Engineer: The target is a NIPSNAP domain-containing protein from Sphingomonadales, possibly just one domain of it: MIRKISTTIAAAAFMLTAVPAYSQDAEQARTTYRIEFLKLKAGQQERWIELGEKYFGPATDAAGQKQPDVHYLMSGPWDIMMVMEMPRGMAMLDSHNPPERAAFRAAFEKVAGGKEAAEKLFAEDDAIVTESMVLYSHTHP

The starting binder is a nanobody, numbered sequentially rather than by an antibody scheme: QVQLVESGGGLVQVGGSLRLSCVVSGSISSLGVIGWYRQAPGKRREMVADIWLRIFEYYAGSVKGRFTISRDNAKKTSYLQMNNVKPEDTGVYYCRLDDDEDYWGQGTQVTVSS

Computed backbone of the complex, before any changes:
């Protein structure tokens, strides 16, 4: 199930083929992504999806952040791949108190119904996700 | 109560790799931020990396691309994978848990030699 495909339209370099003269684009921007692979405890995929739909997704929206594109992998050693756009690129990793973390934490506590409820949901997610790996990527326009 | 024990420090050659571990014992919230800090002789202790949950990791600019922080909450363990180490990475590495209270480990020495 793919919840969201998020591709910023990069300015195309090929204005000569589709335009009244194709337009030369403004300077192209690269889109940076965080790609996370997960292994899930056997039998827990539906619960993991429910946590996403009921809590993590709404909290992401409430924090003003873009939800990851979720891929349910049909081969290889991983069960889930999540691709999350990083709107400030790698600069989002430069500070240990970034506004994105604070915003999500506040939103999630509200969606969960308080700090204690949020802690239980995170603990459940931790128990379901038995292994993870993170990569960073960018696209070329 | 809550205790943090670092391990995996030691001598490593320039360009080499080392993995530090921090095991957290005691009753803790899964909402805490686990971080790695380092202190070189004569320098202030500086943040190297931290992570909240599994999804909000942050790195000092001097280590970004070379170090990776991860967290295995089932084992109550944080890892700092140090790759392509440089002499500037020499120092005592401390694990920190920033929860309702602030907890520090006793540190593990990393020495980068040529």
């Amino acid at each position: 199930m793919i919840r969201k495909i998020s591709t910023t339209i990069a300015a195309a370099a090929f204005m000569l083929t589709a335009v009244p003269a194709y337009s030369q684009d403004a300077e192209q921007a690269r889109t940076t992504y965080r790609i996370e692979f997960l292994k899930l405890k056997a039998g827990q995929q539906e619960r993991w999806i429910e946590l996403g739909e009921k809590y993590f997704g709404p909290a992401t929206d409430a924090a003003g952040q873009k939800q990851p594109d979720v891929h349910y992998l049909m081969s290889g050693p991983w069960d889930i791949m999540m691709v999350m756009e990083m709107p400030r690129g790698m600069a989002m990793l430069d500070s240990h108190n970034p506004p994105e973390r604070a915003a999500f934490r506040a939103a999630f506590e509200k969606v969960a119904g308080g700090k204690e409820a949020a802690e239980k949901l995170f603990a459940e997610d931790d128990a379901i996700v038995t292994e993870s790996m993170v990569l960073y990527s960018h696209t070329h326009p | 109560q809550v205790q943090l024990v670092e391990s995996g420090g030691g001598l490593v050659q320039v360009g080499g790799s080392l993995r530090l571990s921090c095991v957290v014992s005691g009753s803790i919230s899964s909402l805490g931020v686990i971080g790695w800090y380092r202190q070189a002789p004569g320098k202030r202790r500086e943040m190297v990396a931290d992570i909240w949950l599994r999804i909000f990791e942050y790195y000092a600019g001097s280590v970004k691309g070379r170090f990776t922080i991860s967290r295995d909450n089932a084992k109550k363990t944080s890892y700092l994978q140090m790759n392509n180490v440089k002499p500037e990475d020499t120092g005592v590495y401390y694990c920190r848990l920033d929860d309702d209270e602030d907890y520090w480990g006793q540190g593990t020495q990393v020495t980068v030699s040529s």

How does it sit?

Analyst: Everything said here about structure and binding is computed, not measured. CDR2 makes most of the contact. Its Trp52, Phe56 and Tyr58 lie around target Arg101, which pairs with binder Asp50, while Arg54 and Glu57 meet charged residues on the target's strands. CDR1 rests against the helix carrying target Glu119 and Phe122.

Engineer: What does Ser30→Ile + Arg54→Phe + Ile55→Glu + Glu57→Tyr do, across CDR1 and CDR2?

Analyst: It is predicted to bind more weakly, and its placement is uncertain. Phenylalanine cannot keep Arg54's salt bridges to target Glu36 and Asp125, nor tyrosine Glu57's bridge to target Arg34. Those losses are plausible causes, though the mutations aren't tested separately.

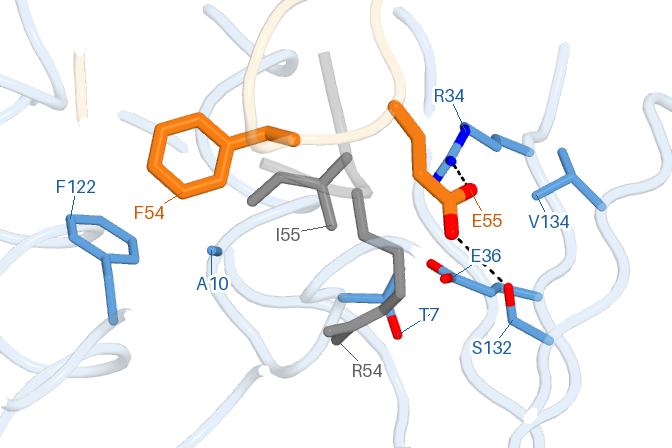
Arg54→Phe and Ile55→Glu near target Arg34, Glu36 and Phe122, with old side chains gray, new ones orange and target residues blue. These views use one predicted model apiece and draw its polar contacts as dashes; the description keeps to bonds found in a majority of the models.

Engineer: And Arg54→Gln + Asp100→Phe, in CDR2 and CDR3?

Analyst: Predicted affinity is lower, with no reliable pose. Glutamine can hydrogen bond but lacks arginine's charge, and phenylalanine gives up Asp100's salt bridge to target Lys115. Either loss could matter.

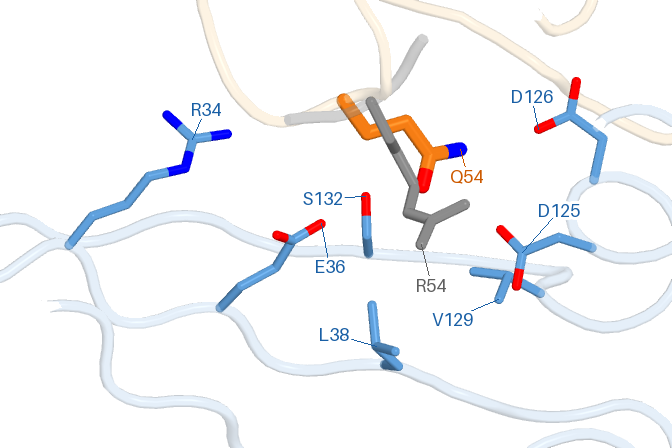
Arg54→Gln among target Arg34, Glu36 and Asp125.

Engineer: What about Ser30→Gly + Leu31→Met in CDR1?

Analyst: This mutant is predicted to bind more tightly and becomes the running best. Glycine loses serine's hydrogen bond to the backbone of target Glu119. Methionine keeps leucine's contacts with target Arg105, Glu119 and Phe122, and trades Lys115 for Glu109 and Ala118. Its longer, flexible chain may fit between these helices better, though glycine could contribute too.

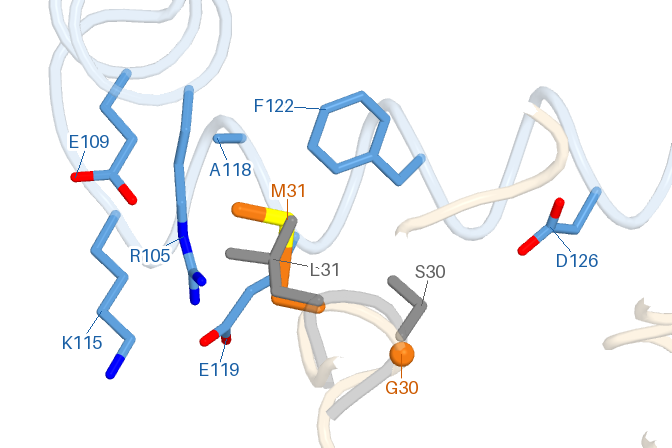
Leu31→Met and Ser30→Gly beside target Arg105, Glu109, Ala118, Glu119 and Phe122.

Engineer: On that background, how does Trp52→Tyr + Ile55→Gln + Phe56→Met + Tyr58→Ile fare in CDR2?

Analyst: Predicted affinity is far lower, and no dependable pose emerges. Trp52 lies against target Arg101, Phe104, Arg105 and Phe122, and binder Phe56 and Tyr58 also flank Arg101. Flat rings suit arginine's planar end, so shrinking or removing them together probably undermines the core.

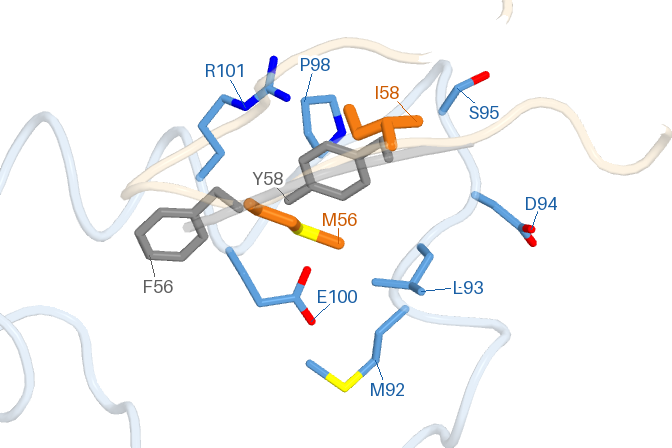
Tyr58→Ile and Phe56→Met, laid onto the earlier design's pose, near target Leu93, Pro98 and Arg101.

Engineer: Staying in CDR2, Leu53→Tyr + Glu57→Tyr + Tyr58→Met + Tyr59→Arg?

Analyst: It is predicted to bind much more weakly, without a trustworthy placement. The mutant gives up Glu57's salt bridge to target Arg34, replaces both tyrosines touching target Leu93, and adds bulk beside target Phe122. I can't apportion the blame.

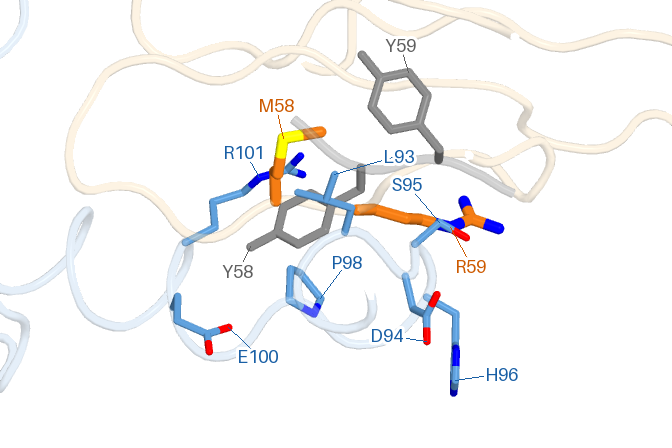
Tyr58→Met and Tyr59→Arg, overlaid on the earlier design's pose, by target Leu93, Asp94 and Pro98.

Engineer: What happens with Val33→Phe in CDR1 + Tyr58→Met in CDR2?

Analyst: Predicted affinity falls. Phe33 touches target Arg101 as valine does, finding no new partner. Met58 keeps target Leu93, Ser95 and Pro98 and adds His96, but loses Met92 and Arg101. Reduced cover over Arg101, with nothing replacing it, may be the cost.

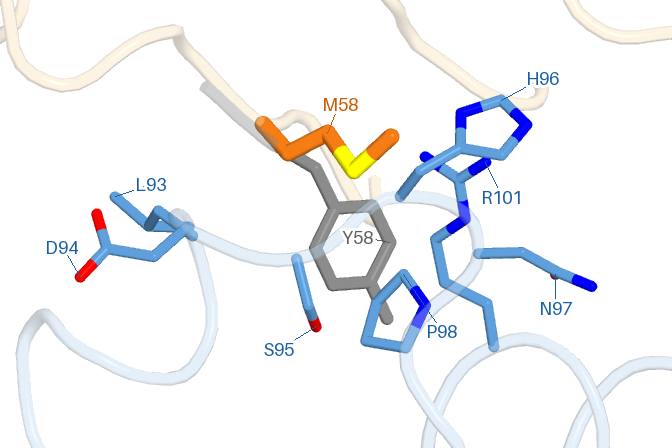
Tyr58→Met alongside target Leu93, Ser95, His96 and Pro98.

Engineer: And Ser29→Lys + Met31→Lys + Phe56→Ile + Tyr59→Met, spanning CDR1 and CDR2?

Analyst: Much weaker binding is predicted, and the pose is unresolved. Lysine at 31 would put a charge where methionine meets target Ala118 and Phe122, close to positive Arg105. Isoleucine also removes the binder's ring against target Arg101 and Phe104. Both are suspects.

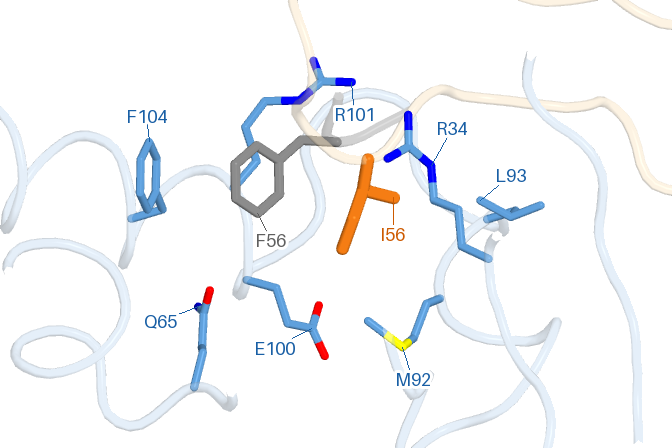
Phe56→Ile near target Glu100, Arg101 and Phe104.

Engineer: How about Gly30→Ala in CDR1 + Asp50→Tyr + Ile55→Leu + Tyr58→Gly in CDR2?

Analyst: Predicted affinity is higher, making this the running best. Tyr50 gives up the salt bridge to target Arg101 but lies against Ser95, His96, Pro98 and Arg101, much of the surface Tyr58 vacates. That suggests one ring takes over from the other, with glycine making room. Ala30 gains target Phe122 and Ala123, and Leu55 moves from target Arg34 to the target's Phe56 and Phe104. These nonpolar contacts may all help.

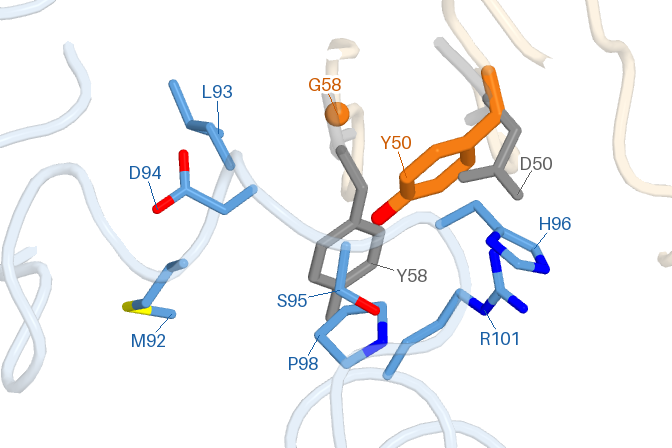
Tyr58→Gly and Asp50→Tyr against target Ser95, His96, Pro98 and Arg101.

Engineer: From there, Tyr50→Leu + Phe56→Val + Gly58→Asp + Tyr59→Phe, all in CDR2?

Analyst: This mutant is predicted to bind far more weakly and cannot be placed with confidence. The rings at 50 and 56 beside target Arg101 give way to smaller aliphatic groups, and Asp58 would bring negative charge toward the loop by target Asp94. Either could unsettle the interface.

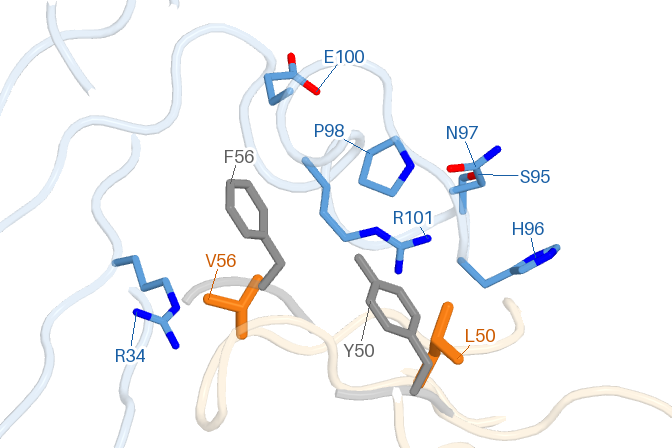
Phe56→Val and Tyr50→Leu, superimposed on the earlier design's pose, near target His96, Pro98 and Arg101.

Engineer: What of Met31→Glu in CDR1 + Tyr50→Asp + Arg54→Lys + Gly58→Ser in CDR2?

Analyst: Predicted affinity drops sharply. Glu31 sits near like-charged target Glu109 and loses Arg105 and Ala118. Asp50 restores the Arg101 salt bridge, but with Ser58 only grazing the target, neither position covers Pro98. Lys54 pairs with target Asp126 instead of Glu36 and Asp125, suggesting that charge alone doesn't replace arginine's forked tip.

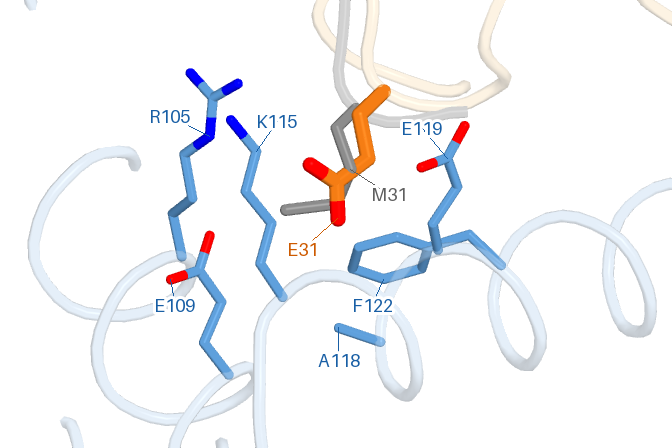
Met31→Glu among target Arg105, Glu109, Glu119 and Phe122.

Engineer: And Ala30→Thr in CDR1 + Gly58→Asp in CDR2?

Analyst: It is predicted to bind much more weakly, with no settled pose. Threonine is branched and polar where alanine fits against target Phe122 and Ala123. Aspartate adds bulk and charge where glycine just brushes target Leu93 and Ser95. Crowding at either site is possible.

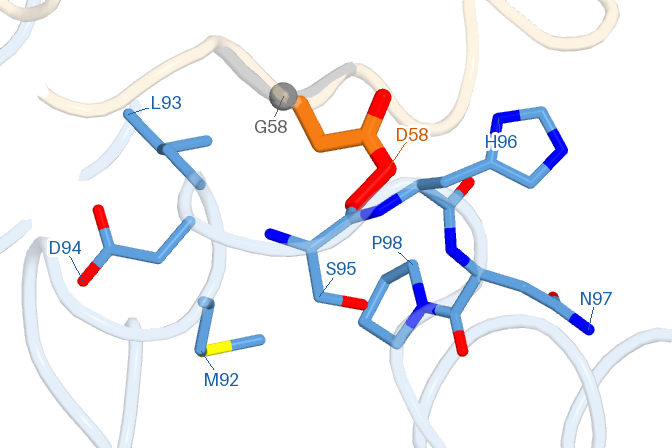
Gly58→Asp beside target Leu93, Asp94 and Ser95.

Engineer: What does Ser29→Asp in CDR1 + Tyr59→Ala in CDR2 give?

Analyst: Far lower predicted affinity, and an uncertain placement. Ser29 skims target Glu119, so aspartate may be repelled. Tyr59 hydrogen bonds to target Leu93 backbone to backbone, which alanine could also do, so that contact doesn't explain the drop. The ring might help hold the binder's own shape.

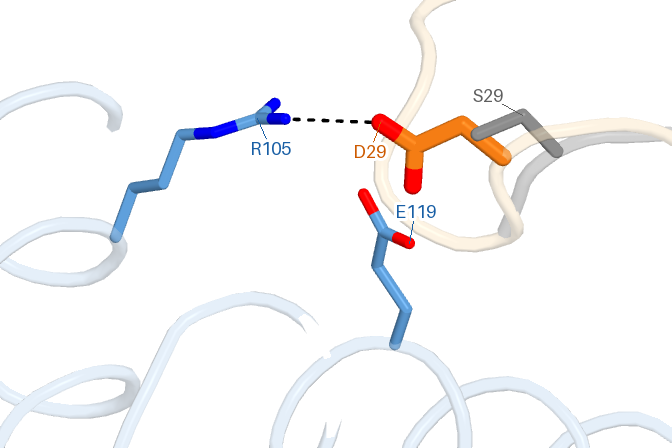
Ser29→Asp near target Arg105 and Glu119.

Engineer: How does Phe56→Tyr + Gly58→Val do in CDR2?

Analyst: Binding is predicted to be far weaker, and the pose is in doubt. Tyrosine adds a hydroxyl to a ring nestled against target Glu100, Arg101 and Phe104, where it may lack room or a partner. Valine could crowd the space by target Leu93 now that Tyr50 lies nearby.

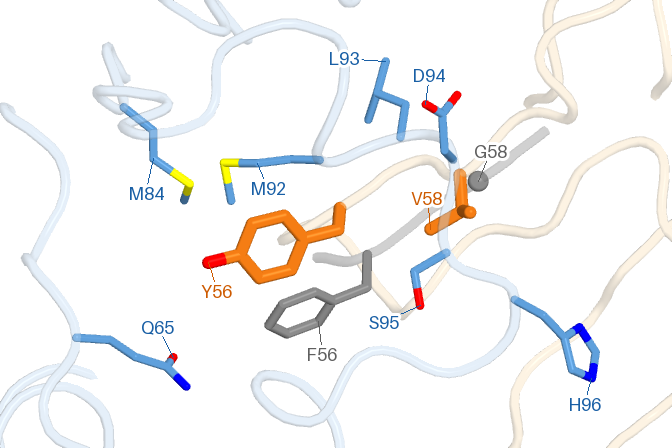
Phe56→Tyr and Gly58→Val near target Gln65, Met92 and Leu93.

Engineer: What about Val33→Ile in CDR1 + Leu53→Ser in CDR2?

Analyst: The mutant is predicted to bind more tightly and takes over as the running best. Ile33 only grazes target Arg101, like valine, and Ser53 still touches target Phe122, so their own contacts don't explain the gain. Binder Tyr50 loses target Ser95 but gains a hydrogen bond to Arg101, hinting at a helpful shift.

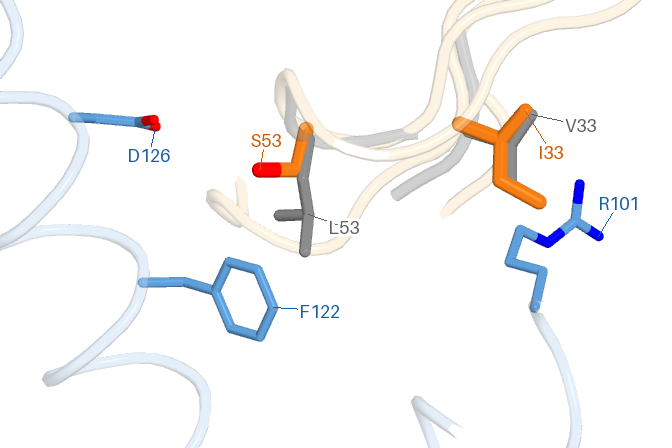
Leu53→Ser and Val33→Ile with target Arg101, Phe122 and Asp126.

Engineer: And Ile33→Thr + Tyr50→Phe, in the same loops?

Analyst: Predicted affinity is lower. Thr33 remains marginal to target Arg101. Phe50 keeps the ring contacts and regains target Ser95, but without a hydroxyl it loses the hydrogen bond to Arg101. That is the likelier cause, although threonine may contribute.

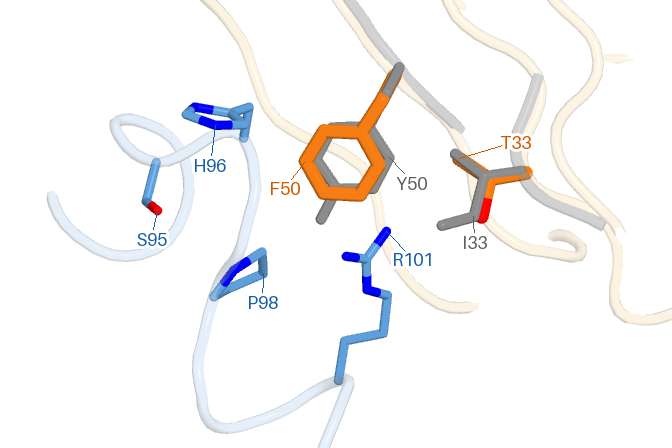
Tyr50→Phe and Ile33→Thr by target His96, Pro98 and Arg101.

Engineer: Which design is best overall?

Analyst: The one carrying Ser30→Ala + Leu31→Met + Val33→Ile + Asp50→Tyr + Leu53→Ser + Ile55→Leu + Tyr58→Gly. It has a confidently modelled interface and is predicted to bind far more tightly than the start: QVQLVESGGGLVQVGGSLRLSCVVSGSISAMGIIGWYRQAPGKRREMVAYIWSRLFEGYAGSVKGRFTISRDNAKKTSYLQMNNVKPEDTGVYYCRLDDDEDYWGQGTQVTVSS

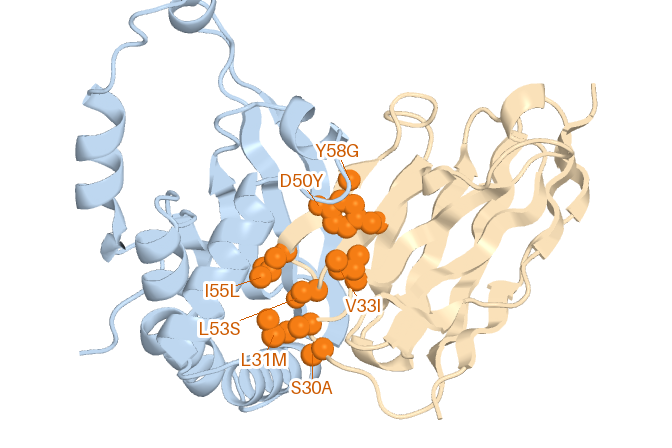
The whole final complex, with the target pale blue, the binder pale orange and side chains that differ from the start as orange spheres.

Engineer: So what does this target want from a binder?

Analyst: The predictions favor aromatic rings around target Arg101, from binder Tyr50, Trp52 and Phe56, with Tyr50's hydroxyl kept and glycine at 58 beside it. They favor nonpolar Ala30, Met31 and Leu55 around target Phe122, with Ile33 and a small Ser53 nearby. They also favor keeping Arg54 against target Glu36 and Asp125, Glu57 against Arg34, Tyr59 against Leu93, and Asp100 against Lys115.

They disfavor charge at binder positions 29 and 31, branched side chains at 30, replacements for Arg54 or Phe56, and larger residues at 58 once Tyr50 is present. Since every mutant combines mutations, each single-position preference remains an inference.